Engineer: How does a binder cover exposed hydrophobic side chains when charges and loop backbone lie right beside them, needing polar partners? That is the problem this Legionellales ester cyclase poses.

The target sequence, possibly a single domain, is MENLSLIKKYQNFVWDQKNSGVINDFFCEEAVIYTATKQTRSISEFKKVIESWFIGFPQLKLYWDDYICDGDKVVVRWHAQGRHDGDFLGFTPTYKNIDYSGVTIYQLAKDKIVKYWAFADMAHIKAQLIK

The starting 92-residue minibinder is HSKKAKKVKKLLKSKKFSLSELQQLILQADDLDELKEIFSLIIEYAKNNGASDDTIDMLEQSFYFQLAVIVPFNEDLSDEIDEFIAQFDDDN

Backbone model:
Amino acid sequence: MENLSLIKKYQNFVWDQKNSGVINDFFCEEAVIYTATKQTRSISEFKKVIESWFIGFPQLKLYWDDYICDGDKVVVRWHAQGRHDGDFLGFTPTYKNIDYSGVTIYQLAKDKIVKYWAFADMAHIKAQLIK
Amino acid sequence: HSKKAKKVKKLLKSKKFSLSELQQLILQADDLDELKEIFSLIIEYAKNNGASDDTIDMLEQSFYFQLAVIVPFNEDLSDEIDEFIAQFDDDN
């Protein structure tokens, strides 16, 4: 239950409020982070990944669809919607709406995220931008 | 060397490229070997043209985005990719 509350706070501050500045509050310094694209042990690199999404999709909306908690892990099934209003990884604004889904797995210890796996269908996202 | 990588090499000599144009070239890669070849050409071009650290970071993000489009996640691959990217960190 404490693990679920931490994850919901992380989601609310970072993704719902688009406040990447507080990511350090939720992750241990040496956390291993598998974003949907990149492995990193750098919270600053993780922030840059998150910020590129907020630049491309300033009104990105996340929906936290399902939570599964077992031991030191929390699994979240989610989906997202946004409009392509800013530069995103070589795509100039198309103003297209995108819709995609994913799963994130969190492993926690001592009230911090120590390991993070995000899975999303990147091919589906790209297809919506080039159409 | 792939046909796309050869085209990219030739194209990079033809004009100055913006960040968005370089990113779009990265996004054209169809497999891991081609992605590595194209990225190598683009990162060297960017460095030779005085690209900022922020520009290099954005090119790397496009590499990882395209990698995720064309290659399934594999933990062993993650280590290989980190080693590949690290070779461009000559600035120690």

Analyst: The structures and binding outcomes here are all computed, not measured. The starting binder is our first reference.

Engineer: Take D57S/F65V/S78K/D79E. Binder Phe65 sits among target Thr37, Phe88, Leu89, Met122 and Lys126. Asp57 pairs with target Lys48, Ser78 meets its Gln39, and Asp79 grazes it.

Analyst: Predicted binding is far worse, with no reliable complex. Shrinking the aromatic anchor and removing a salt bridge are both plausible causes.

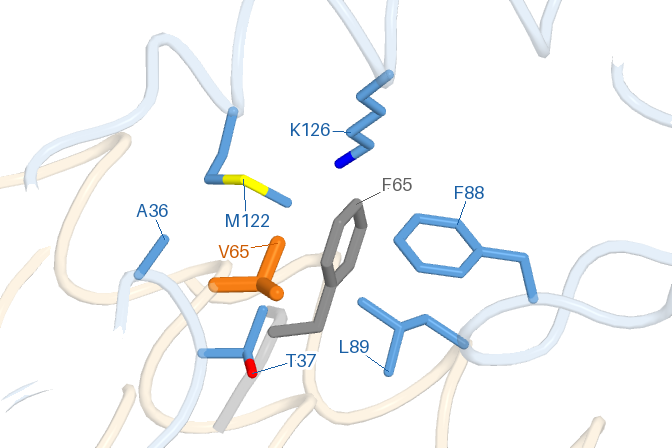
F65V near target Leu89, Met122 and Lys126, with the old side chain gray, the new orange and target residues blue. Here and below, any dashes link polar atoms that lie close in one sampled model; only those that persist from model to model count as bonds in the text.

Engineer: And Q23D? Gln23, in binder helix 2, contacts target Leu89 and hydrogen-bonds to the Gly90 backbone.

Analyst: It is predicted to bind worse. Aspartate still touches Gly90 but loses the bond, perhaps because it is shorter.

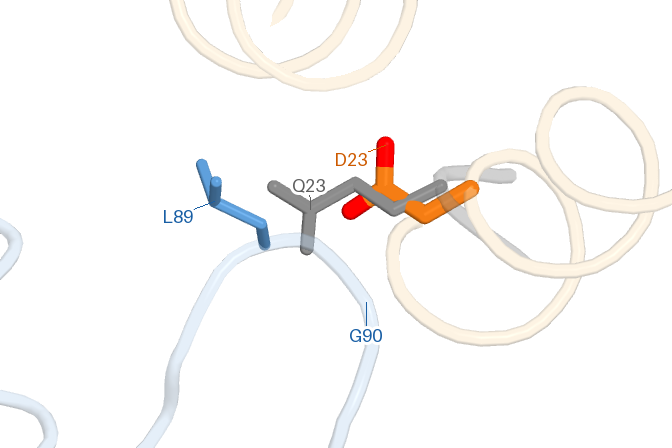
Q23D beside target Leu89 and Gly90.

Engineer: Q24Y/M58Y/Q61W/F65Y? Besides Phe65, this replaces Gln24 and Gln61, hydrogen-bonded to target Gly90 and Ser52 respectively, and Met58, which brushes its Leu89.

Analyst: The design is predicted to bind far worse and has no dependable placement. So much added bulk may not fit.

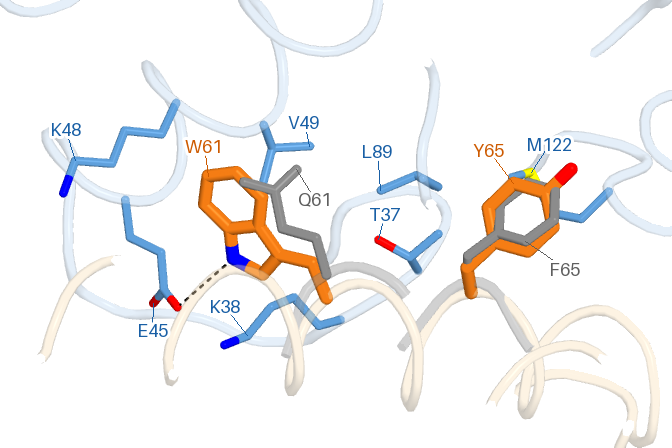
F65Y and Q61W near target Thr37, Val49 and Leu89.

Engineer: L27I? Leu27, in helix 2, rests against target Phe91, and its backbone bonds to target Lys126.

Analyst: Modelled binding is better, making this the reference. Isoleucine keeps both contacts and adds packing with target Lys126 and Ile130. Its branching may suit this hydrophobic patch, although hydrogen bonds elsewhere are lost.

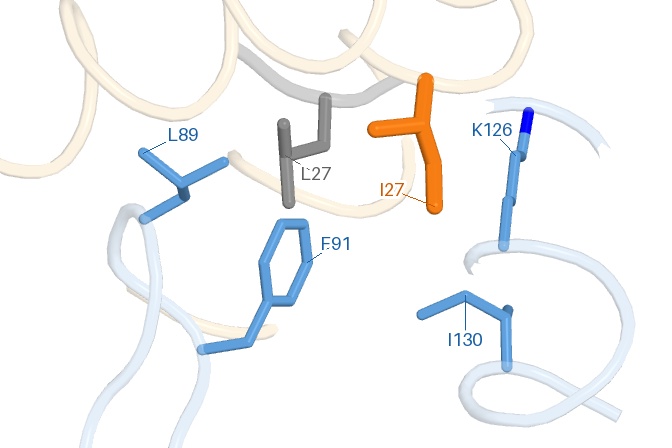
L27I among target Phe91, Lys126 and Ile130.

Engineer: M58E/Y64L/P72N/E75D? Met58 now touches target Gly90, Tyr64 its Lys38, and Glu75 its Tyr34 and Trp117. Pro72 skims target Phe119.

Analyst: It is predicted to bind far worse. Without a trustworthy complex, the cause stays open.

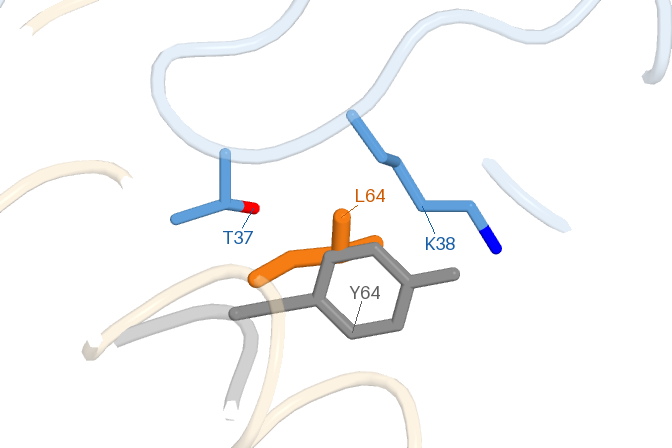
Y64L beside target Thr37 and Lys38.

Engineer: S78E? This binder loop serine hydrogen-bonds to target Gln39.

Analyst: Predicted binding worsens. The bond disappears, the binder moves, and its Ile27 loses packing with target Lys126 and Ile130. New salt bridges to target Lys48 apparently do not compensate.

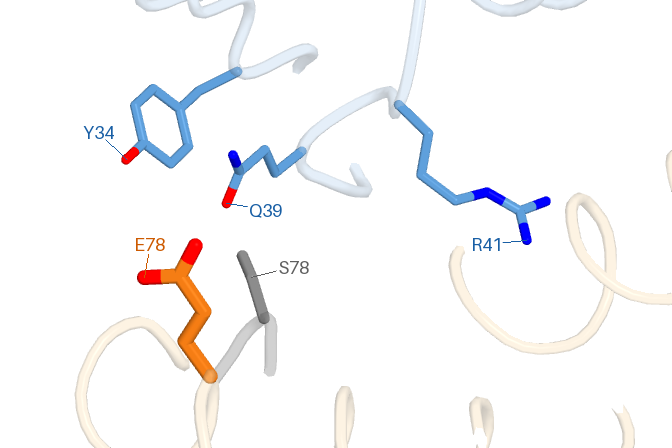
S78E near target Tyr34, Gln39 and Arg41.

Engineer: Y64H/F65M/E75H/D82E? Tyr64 meets target Lys38, Phe65 its hydrophobic patch, Glu75 its Tyr34 and Trp117, and Asp82 its Arg41.

Analyst: This one is predicted to bind far worse. Met65 misses target Phe91, His75 loses the Trp117 hydrogen bond, and Glu82 trades a salt bridge for a bond to target Gln39. Any could contribute.

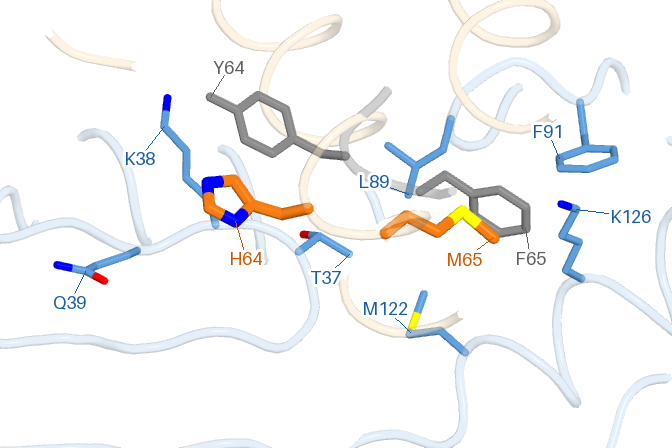
F65M and Y64H near target Lys38, Phe91 and Met122.

Engineer: Q61M? Gln61, in helix 4, now touches target Leu89 and bonds to the Gly90 backbone.

Analyst: It is predicted to bind worse. Methionine keeps Leu89 but cannot replace the amide's hydrogen bond, which probably matters in this arrangement.

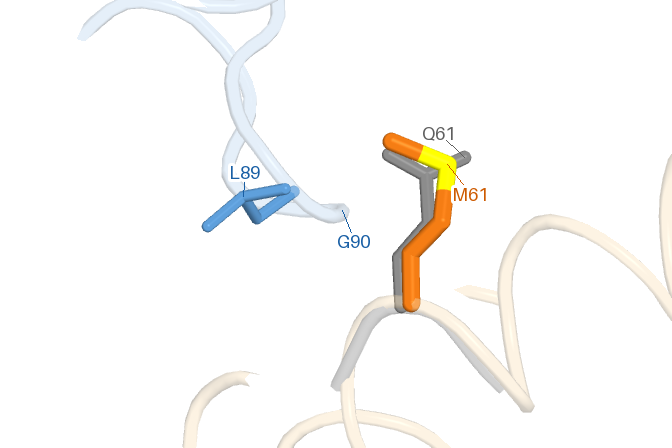
Q61M beside target Leu89 and Gly90.

Engineer: Q61N/S62H/A68F/F73Y? Gln61 holds that same target loop, Ser62 touches its Phe91, Ala68 its Thr37 and Met122, and Phe73 its Phe119.

Analyst: Binding comes out far worse in the prediction. His62 gains loop contacts, but Asn61 loses its bond, Phe68 leaves target Met122, and Tyr73 disengages. Position 68 may lack room for a ring, though that is not isolated.

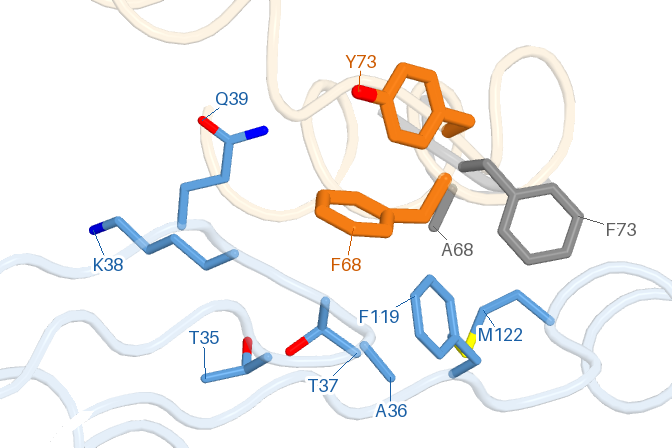
A68F and F73Y near target Thr37, Phe119 and Met122.

Engineer: E75L? This loop glutamate lies against target Tyr34 and hydrogen-bonds to its Trp117.

Analyst: The prediction is for worse binding. Leucine touches target Tyr34 and Phe119, but seemingly cannot make up for losing an acceptor for the tryptophan's NH.

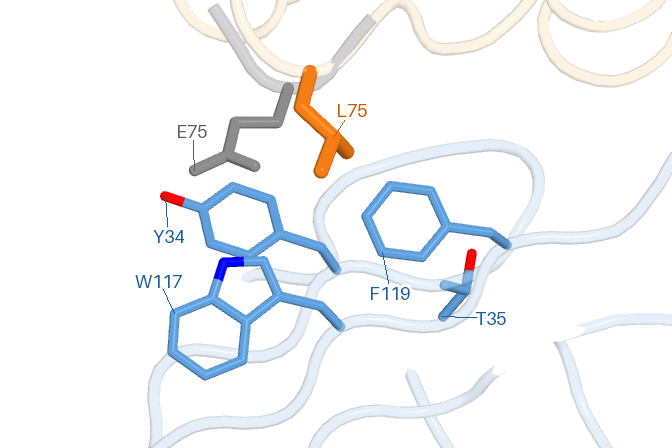
E75L among target Tyr34, Trp117 and Phe119.

Engineer: H1M? The binder's terminal histidine has no lasting contact with the target.

Analyst: It is predicted to bind worse. Methionine makes none either. Distant contacts rearrange, but nothing local explains the result.

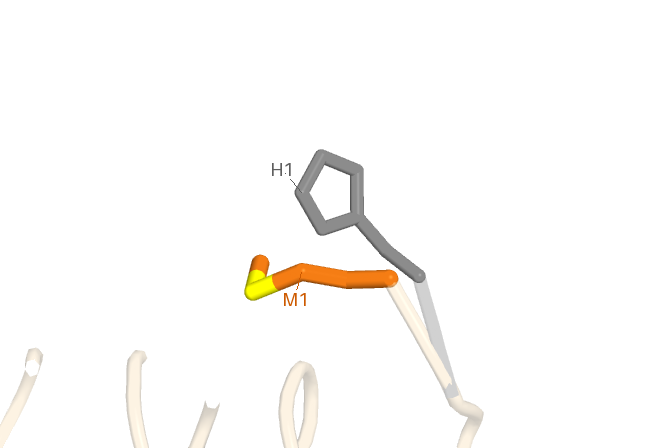
H1M, with the old binder overlaid on the new pose and no target residue nearby.

Engineer: Q24K/M58Q/E75D/D79E? Gln24 grazes target Phe91 and Ile130, Met58 touches its Gly90, Glu75 bonds to its Trp117, and Asp79 pairs with its Arg41.

Analyst: Computed binding is far worse. Gln58 and Glu79 lose contact, while Lys24 and Asp75 hardly reach the target. Acidic side chains are evidently not always interchangeable, though the blame cannot be divided.

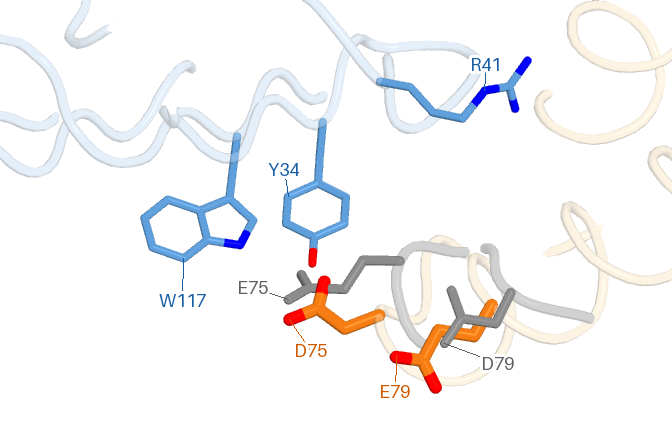
E75D and D79E near target Tyr34, Arg41 and Trp117.

Engineer: S20T/Q24K/Q61M/A86E? Ser20 and Ala86 have no regular partners, Gln24 skims target Phe91 and Ile130, and Gln61 holds its Leu89 and Gly90.

Analyst: This design is predicted to bind better and becomes the reference. The binder repositions: Thr20 bonds to target Asp87, Met61 lies against its Lys48 and Val49, and binder Asp54 pairs with that lysine. Lys24 and Glu86 touch little or nothing. Q61M alone scored worse, so its value probably depends on this new setting.

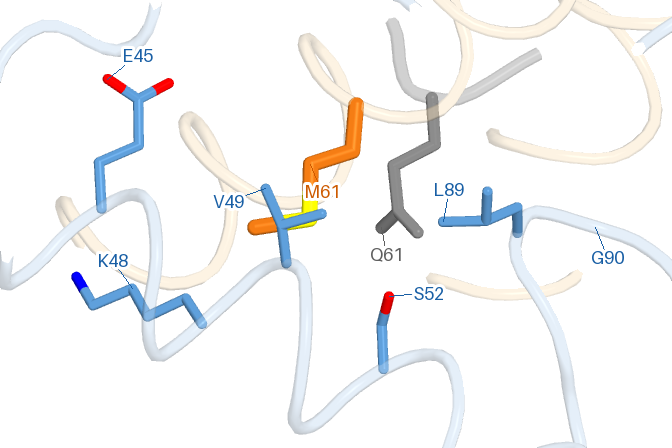
Q61M near target Lys48, Val49 and Leu89.

Engineer: M61W, replacing that methionine against target Lys48 and Val49?

Analyst: It is predicted to bind far worse. Tryptophan reaches target Val49, Ser52, Trp53 and Leu89, but binder Ser62 loses its bond to Leu89, and Phe65 loses target Phe91. The ring may displace its neighbours.

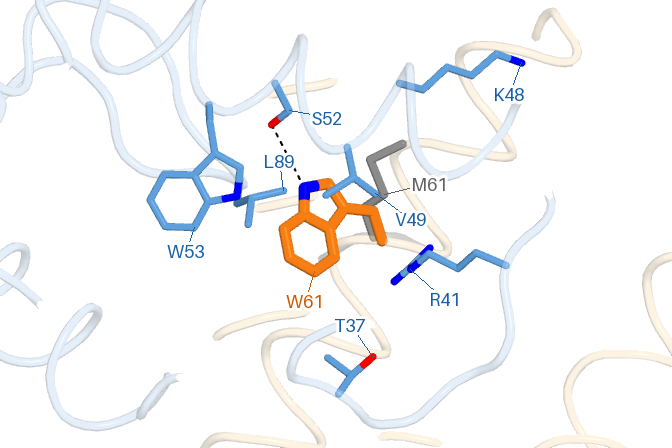
M61W among target Val49, Ser52, Trp53 and Leu89.

Engineer: I56L? Ile56 is in helix 4, out of regular contact with the target.

Analyst: Predicted binding is about the same, so the reference stays. Leucine also remains clear of the target, consistent with a conservative swap outside the interface.

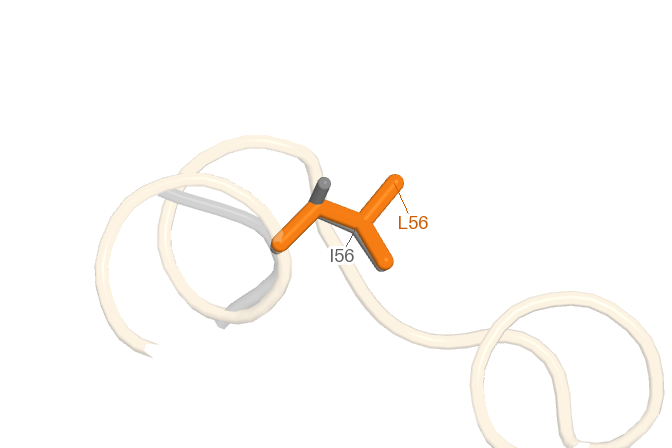
I56L, with no target residue nearby.

Engineer: N74K? This loop asparagine has no persistent target partner.

Analyst: It is predicted to bind far worse. Lysine finds none either, yet the binder moves and Thr20 loses target Asp87. The contacts do not show why.

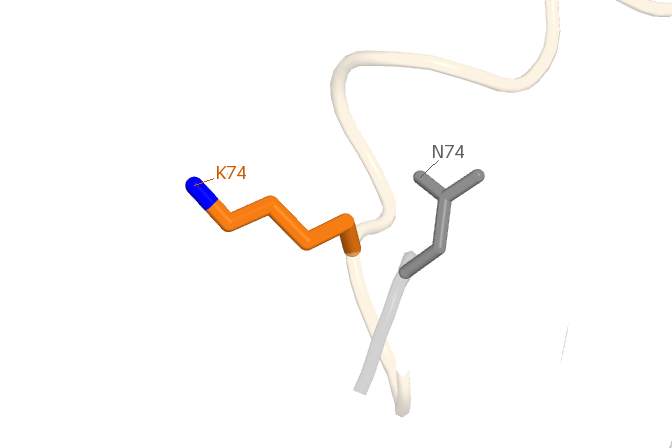
N74K, with no target residue nearby.

Engineer: Q23E/D54Q/D57S/M61W? Gln23 touches target Leu89, both aspartates pair with its Lys48, and Met61 covers Lys48 and Val49.

Analyst: Far worse binding is predicted. Glu23 bonds to target Gly90, but the Lys48 salt bridges vanish. M61W is already unfavorable alone, so their cost is uncertain.

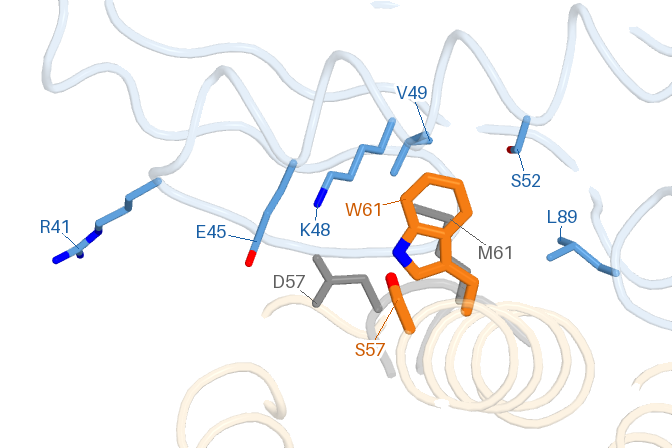
M61W and D57S near target Lys48, Val49 and Ser52.

Engineer: V69P? Val69, in helix 4, nestles among target Met122, Ala123 and Lys126.

Analyst: The mutant is predicted to bind far worse. Proline retains only Ala123 and, lacking a backbone NH, may distort the helix.

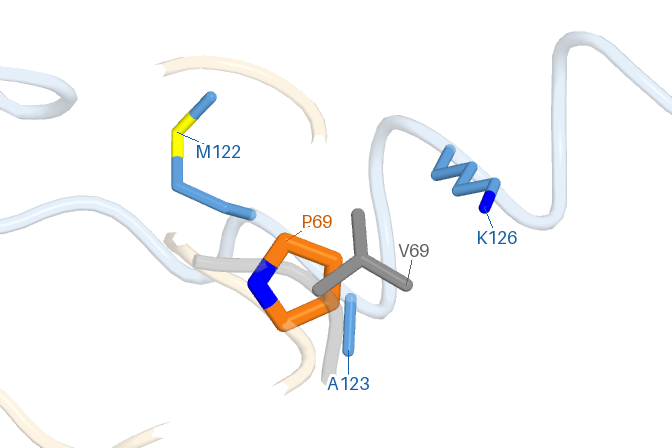
V69P beside target Met122, Ala123 and Lys126.

Engineer: K24V/D57Q/S62R/Q66H? Lys24 brushes target Gly90, Asp57 pairs with its Lys48, Ser62 bonds to its Leu89 backbone, and Gln66 to its Lys126.

Analyst: Modelled binding is far worse. Arg62 gains contacts along the target loop, but the binder shifts, Gln57 loses the salt bridge, and His66 the hydrogen bond. These losses may outweigh the gain.

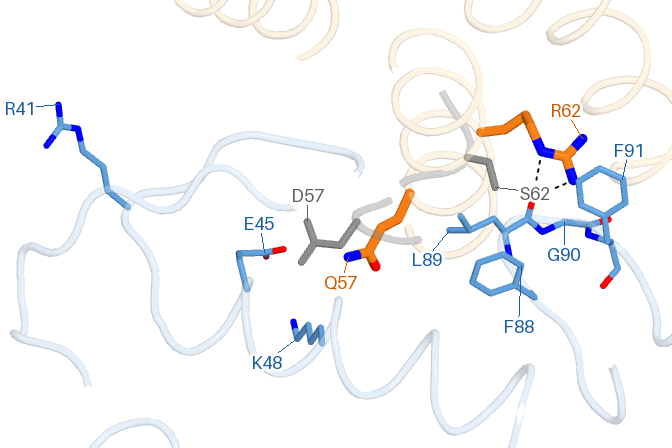
S62R and D57Q near target Lys48, Leu89 and Gly90.

Engineer: Which design is best overall?

Analyst: The one carrying S20T/Q24K/L27I/Q61M/A86E, predicted to bind far better than the start, with a confidently modelled interface.

Its sequence is HSKKAKKVKKLLKSKKFSLTELQKLIIQADDLDELKEIFSLIIEYAKNNGASDDTIDMLEMSFYFQLAVIVPFNEDLSDEIDEFIEQFDDDN

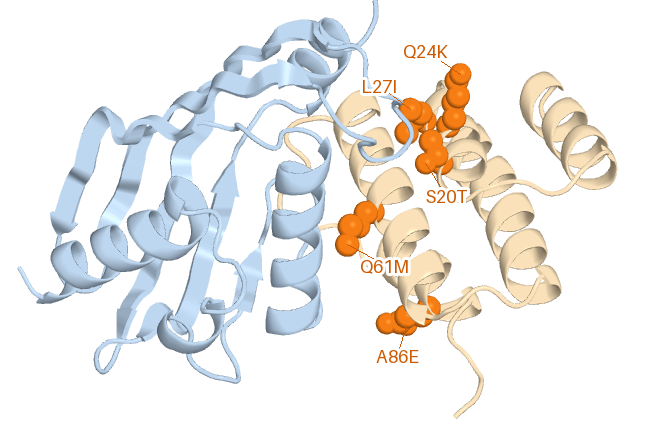
The final complex, with the target pale blue, the binder pale orange and changed side chains as orange spheres.

Engineer: So what does this target want?

Analyst: The predictions favor a hydrophobic centre: binder Phe65, Ala68 and Val69 around target Met122, Ile27 against its Phe91, and, in the final arrangement, flexible Met61 against its Val49. Around these, binder Thr20, Ser62 and Gln66 hydrogen-bond to target Asp87, Leu89 and Lys126 respectively, while Gln23 touches Leu89 and Tyr64 covers target Thr37 and Lys38. Acidic Asp54 and Asp57 meet target Lys48, and Glu60 meets its Arg41, though close to its like-charged Glu45.

They disfavor tryptophan at binder position 61, proline at 69, aspartate at 23, leucine at 75, glutamate at 78 and lysine at 74. Every design replacing Phe65 also fares far worse in the predictions, though always alongside other mutations.